# Side-chain swaps in a minibinder against a DUF3107 family protein

The target is a DUF3107 family protein from Actinomycetota.

Target sequence: MNARRAAIGFQGGQVLSLRVTEDQLKELRAALSQGTNGGWREVEATDGAVVLDLAQVVYLRVESDEHRVGF

Starting binder sequence: SNLYSAELKSLRRVNATIEIELESGEILIIRRPIPDTEEAMKSIIEDMKEMGMFKSVEPDKDNWYVTIVLNGEEIELVFRRAQ

Computed backbone of the complex, before any changes:
Amino acid sequence: MNARRAAIGFQGGQVLSLRVTEDQLKELRAALSQGTNGGWREVEATDGAVVLDLAQVVYLRVESDEHRVGF
Amino acid sequence: SNLYSAELKSLRRVNATIEIELESGEILIIRRPIPDTEEAMKSIIEDMKEMGMFKSVEPDKDNWYVTIVLNGEEIELVFRRAQ
């Protein structure tokens, strides 16, 4: 399972960190692009579901793939 | 990070969003219009700085004008401020 780190920024400047697969990211991008008809939505991530108010989302950042930390 | 060396893979509008993808694989997706607090704008700017693309921001009463640099070219993004 290839999960990427993502950060969701909200109005007010709060940031939520989560890990998402490519399929979860695709669903999240689609939901965000649908405009402002958001309400509270359950968004699935690899570490569980998170309930978000999508209307409050300002941005989504997805980090590049990470290597596991070496020694 | 290097503020002047971000390499753009794609920049496009997708409905209510602007999607920026870098050759590094990093992705920034911004909703438009932004219901706008100063803190939300600061958060976006900090992400642009971390991705090496940020140059400047200039606000007026209606908009933020953000200049980013991708592939050595300046691009102005306009974000409407909340009333």
């Amino acid at each position: 399972m290839n999960a990427r780190r993502a950060a969701i920024g909200f109005q007010g400047g709060q940031v939520l960190s989560l890990r998402v697969t490519e399929d979860q990211l695709k669903e999240l991008r689609a939901a965000l692009s649908q405009g402002t008809n958001g309400g509270w939505r359950e968004v699935e991530a690899t570490d569980g579901a998170v309930v978000l108010d999508l209307a409050q989302v300002v941005y989504l950042r997805v980090e590049s793939d990470e290597h596991r930390v070496g020694f | 990070s290097n503020l002047y060396s971000a390499e753009l893979k794609s920049l496009r509008r997708v409905n209510a969003t602007i999607e920026i993808e870098l050759e590094s694989g990093e992705i920034l997706i911004i909703r438009r219009p932004i219901p706008d607090t100063e803190e939300a704008m600061k958060s976006i700017i900090e992400d642009m700085k971390e991705m090496g693309m940020f140059k400047s921001v200039e606000p007026d009463k209606d908009n933020w004008y953000v200049t980013i640099v991708l592939n050595g070219e300046e691009i102005e993004l306009v974000f409407r401020r909340a009333q």

All structures and binding effects described here are inferred by computation, not observed in experiments.

## 1. N15->Y

The N15->Y variant looks like a large step backward in predicted binding. In the starting design, binder loop residue N15 rests against target S33. With tyrosine, the complex has no reliable modelled arrangement, so it is only an inference that the ring suits this loop poorly.

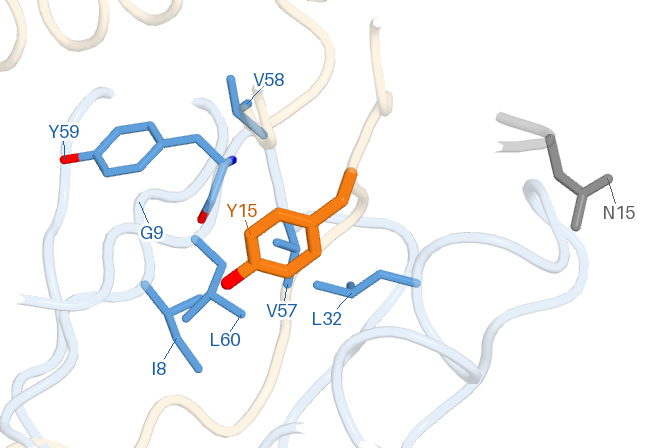
N15->Y laid onto the earlier design's pose, with the old side chain gray, the new one orange and target residues, including L32, V57 and V58, blue. Dashes in these pictures mark polar contacts in a single prediction; the text follows the consensus of the predictions, so the two can differ.

## 2. L28->E

The L28->E variant is predicted to bind far less strongly than the working design. L28, on the binder's third strand, lies against target Y59 and R61. Glutamate could in principle pair with the arginine, but no dependable binding mode emerges, suggesting that this patch needs nonpolar cover.

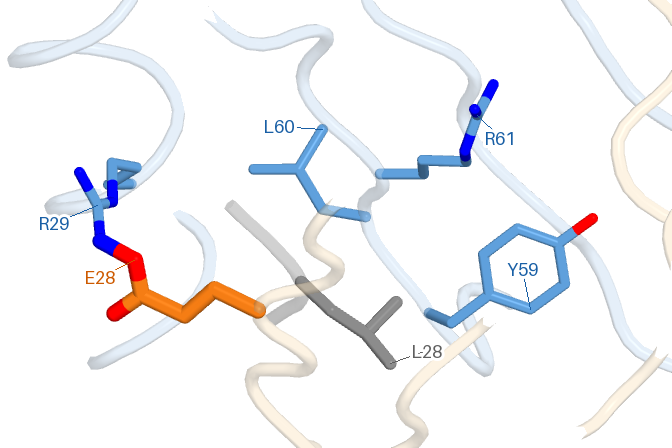
L28->E with target R29, Y59, L60 and R61.

## 3. I29->Y

I29->Y in the binder is expected to lower affinity sharply. Binder I29, also on the third strand, contacts target R29 and L60 and shares a backbone hydrogen bond with the latter. The variant cannot be placed with confidence, perhaps because the larger ring keeps the two backbones from pairing.

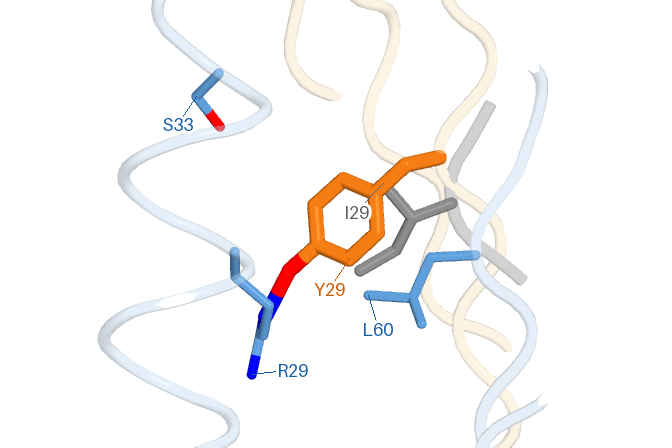
I29->Y with target R29, S33 and L60.

## 4. S43->L

In the predictions, S43->L looks like a wash. S43, on the binder's first helix, touches target Y59 and hydrogen-bonds to it. Leucine gives up the bond but keeps the contact and reaches target G13 and V15, apparently an even trade. Serine stays.

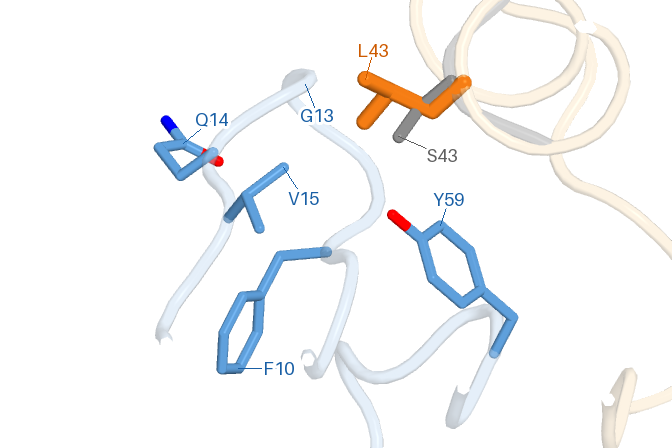
S43->L with target residues including G13, V15 and Y59.

## 5. N15->T

Modelled binding is much weaker for N15->T than for the working design. Asparagine meets target S33, whereas the threonine variant has no trustworthy placement. Since both a small and a large replacement fare badly, the binder loop may depend on asparagine's particular shape or hydrogen bonding.

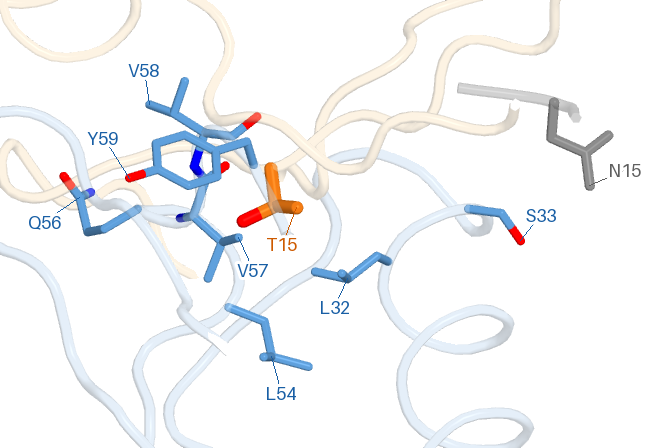
N15->T laid onto the earlier design's pose, with target residues including L32, S33 and L54.

## 6. E39->D

E39->D is expected to reduce affinity for the target. Binder E39, in the first helix, only grazes target G12 and G13, yet shortening it by one carbon leaves the docking uncertain. Such light contacts do not explain the loss.

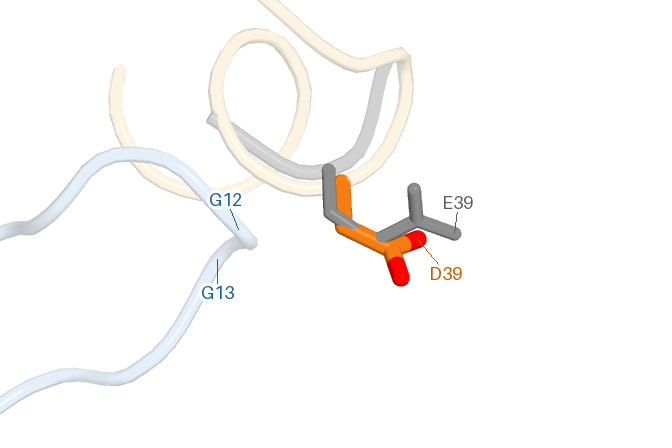
E39->D with target G12 and G13.

## 7. D36->L

The D36->L variant looks like a large improvement in predicted binding. Aspartate in this binder loop hardly reaches target Q11, while leucine settles against target V58. Covering that nonpolar side chain, with no charge to strip of water, plausibly accounts for the gain.

Elsewhere, binder N15 exchanges its packing against target S33 for a hydrogen bond to that residue's backbone, and the backbone of binder T37 bonds to target Q11. Binder E26 and P35 lose their packing with target E63 and Q11, respectively. This variant becomes the working design.

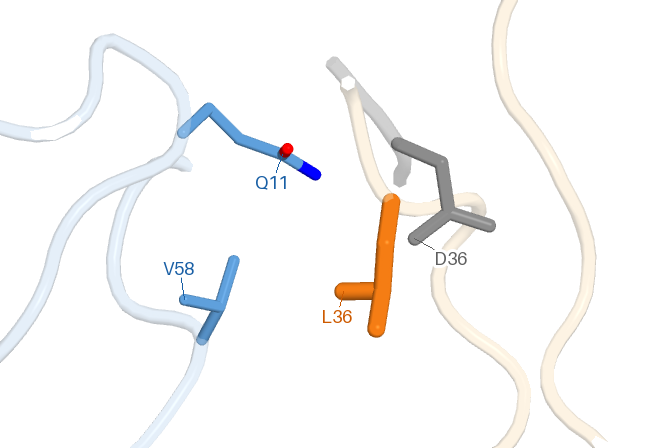
D36->L with target Q11 and V58.

## 8. A40->W

With A40->W, the binder is predicted to bind less strongly than the working design. A40, in its first helix, sits against target Q11 and V58. Tryptophan spreads over target G9, F10, G13, V15 and Y59 and hydrogen-bonds to the F10 backbone, and binder E21 gains a salt bridge to target R29.

However, binder L36 leaves target V58, and binder R31 and P35 lose hydrogen bonds to target G35 and Q11. The ring seems to win its contacts by displacing better ones.

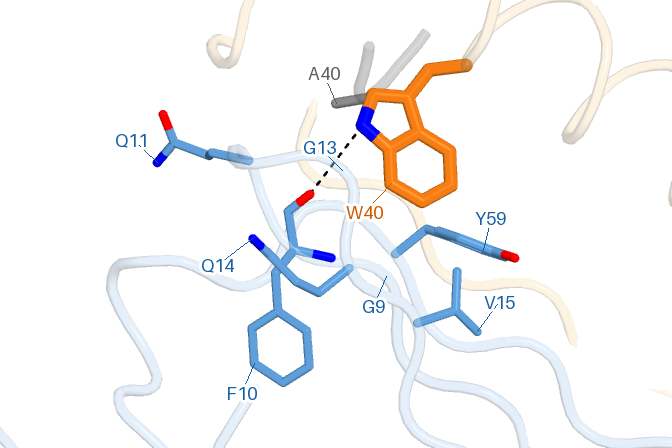
A40->W with target residues including F10, Q11, V15 and Y59.

## 9. I30->E

I30->E in the binder is expected to weaken binding greatly. This third-strand isoleucine only brushes target V58 and Y59, yet glutamate leaves no convincing complex. The direct contacts say little about why; isoleucine may support the binder's own fold, or a charge may be unwelcome beside this nonpolar patch.

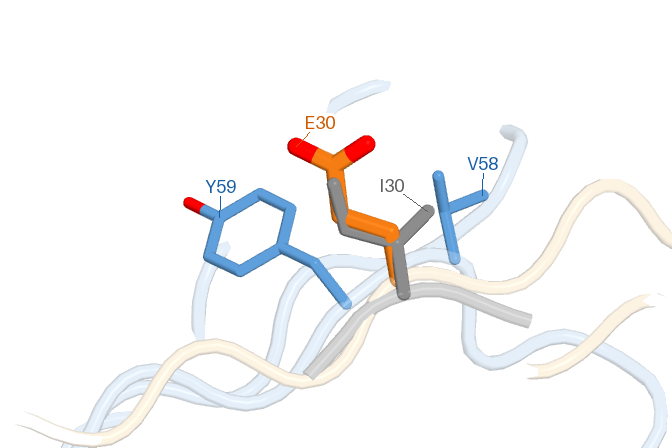
I30->E with target V58 and Y59.

## 10. I27->S

I27->S looks about neutral for computed binding. Serine loses isoleucine's packing with target V62 but preserves the backbone hydrogen bond to it, which suggests that strand pairing matters more here than the side chain. Binder A16 also replaces N15 in bonding to the backbone of target S33. The swap is not carried forward.

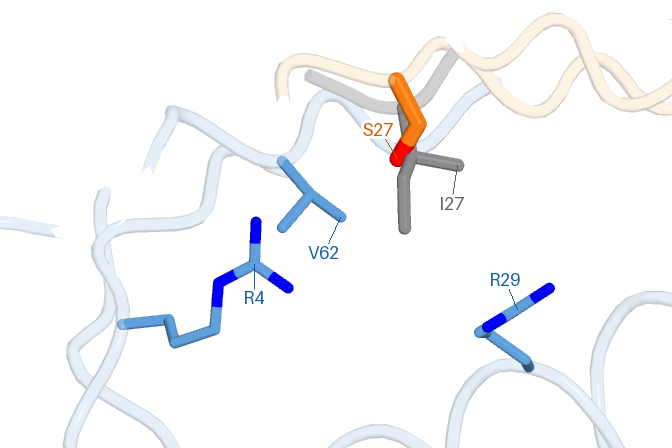
I27->S with target R4, R29 and V62.

## 11. N15->L

Predicted binding for N15->L falls below that of the working design. Binder N15 hydrogen-bonds to the backbone of target S33, whereas leucine makes no lasting target contact. Together with the tyrosine and threonine variants, this suggests a need for asparagine's amide or for the loop geometry it permits.

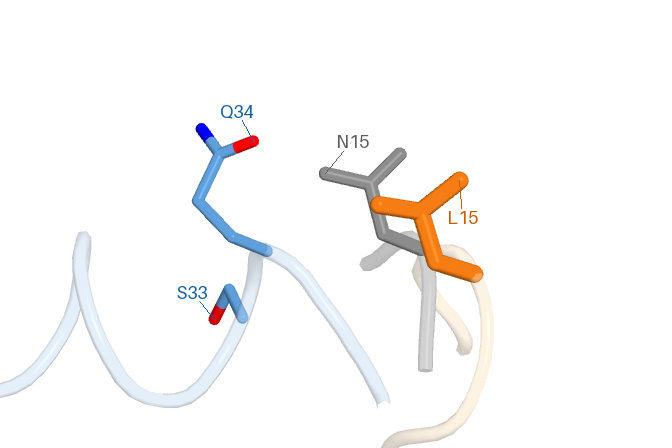
N15->L with target S33 and Q34.

## 12. R31->M

R31->M is expected to leave affinity about intact. Binder R31, on the third strand, hydrogen-bonds to the backbones of target L32, G35, L54 and V57. Methionine instead lies against target L32 and V58 and retains the main-chain pairing with V58. Nonpolar contact appears to offset the lost bonds, and arginine stays.

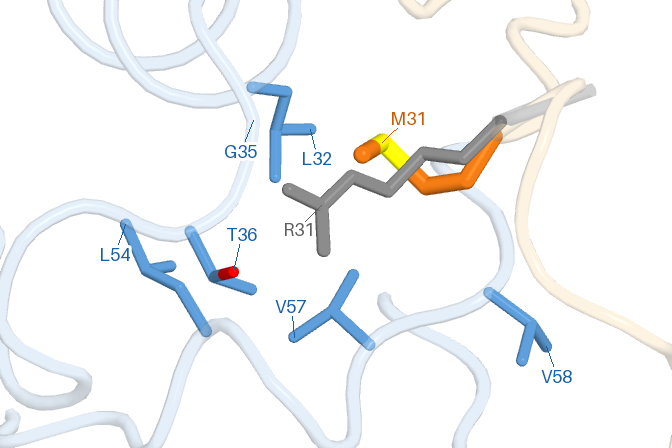
R31->M with target residues including L32, G35, L54, V57 and V58.

## 13. D47->T

The D47->T variant looks like an improvement in modelled affinity. D47, on the binder's first helix, touches target Y59 and R61, hydrogen-bonding to the former and forming a salt bridge with the latter. Threonine simply rests against R61, while binder V14 gains contact with target S33.

Binder E26 and E50 already pair with target R61 in the starting design, so another acid may cost more in repulsion and lost hydration than it returns. T47 joins L36 in the working design.

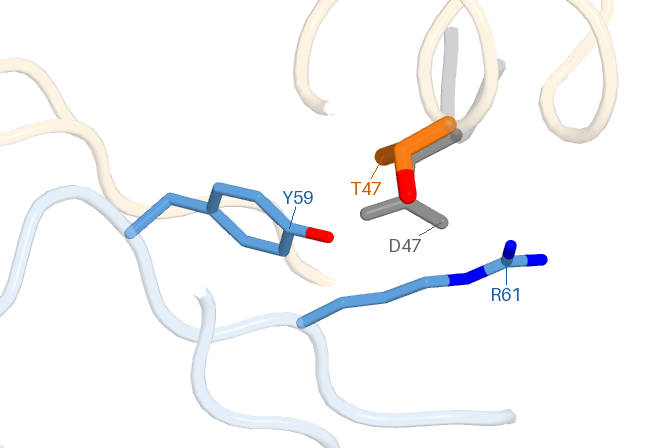
D47->T with target Y59 and R61.

## 14. R31->L

The R31->L variant is predicted to bind about as strongly as the working design. Leucine gives up arginine's contact with target L32 and its hydrogen bonds to the target L54 and V57 backbones, but nestles against V57 and V58. As with methionine, main-chain pairing with target V58 survives and may be what matters most. Arginine is retained.

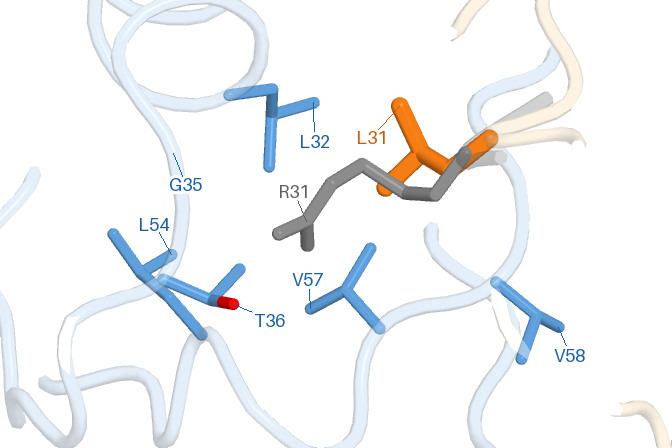
R31->L with target residues including L32, L54, V57 and V58.

## 15. E19->W

E19->W in the binder is expected to lower affinity. Glutamate on the second strand forms a salt bridge with target R29, whereas tryptophan only leans against it. Binder V14 and I44 also lose contact with target S33 and V58. Although binder R12 no longer sits near the like charge of target R29, that relief seems too small to compensate.

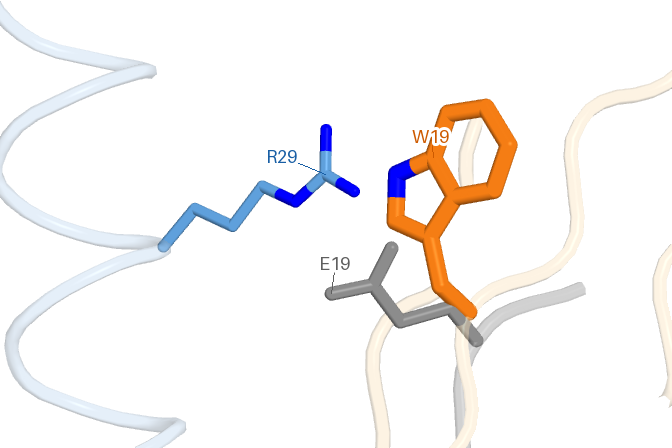
E19->W with target R29.

## 16. P33->D

P33->D looks like a step forward in predicted binding. Proline in this binder loop has no consistent target contact, and aspartate only skims target G35 and T36. Binder A16 gains packing with target S33, while binder I44 loses it with target V58. These small shifts do not clearly explain the gain. The swap is kept.

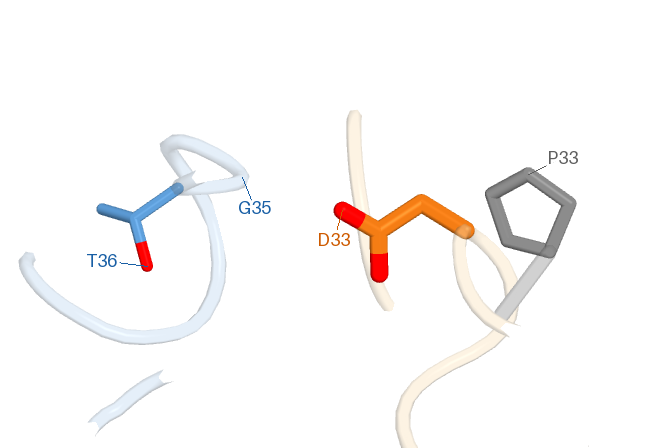
P33->D with target G35 and T36.

## The resulting design and the target's preferences

The best design overall carries D36->L + D47->T + P33->D. It is predicted to bind far better than the start, with a confidently modelled interface.

Final binder sequence: SNLYSAELKSLRRVNATIEIELESGEILIIRRDIPLTEEAMKSIIETMKEMGMFKSVEPDKDNWYVTIVLNGEEIELVFRRAQ

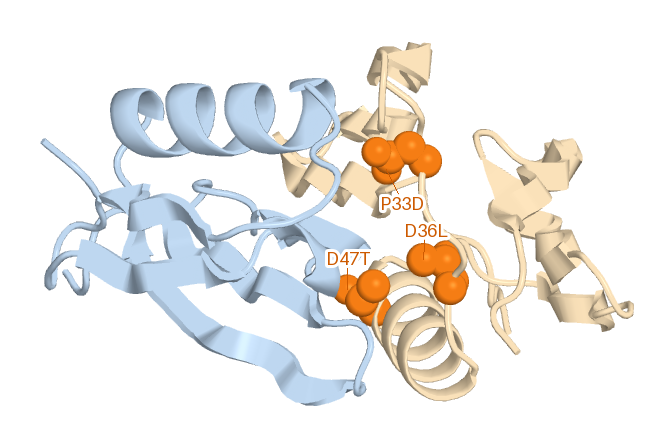
The whole final complex, with the target pale blue, the binder pale orange and the side chains that differ from the start as orange spheres.

The predictions favor a binder strand whose positions 27, 29 and 31 pair through the backbone with target V62, L60 and V58. Its centre does best with aliphatic L28, I29 and I30. Its ends are more tolerant, accepting serine at 27 and methionine or leucine at 31.

Around that strand, the predictions favor leucine at binder position 36 to cover target V58, asparagine at 15 beside target S33 and Q34, and glutamate at 19 opposite target R29. Neutral threonine is preferred to aspartate at binder position 47, with binder E26 and E50 supplying the salt bridges to target R61. Binder D33 and E39 are also favored, for less evident reasons.

The swaps to avoid in the binder are those that put an acid at 28 or 30, place a bulky aromatic ring at 19, 29 or 40, or replace N15.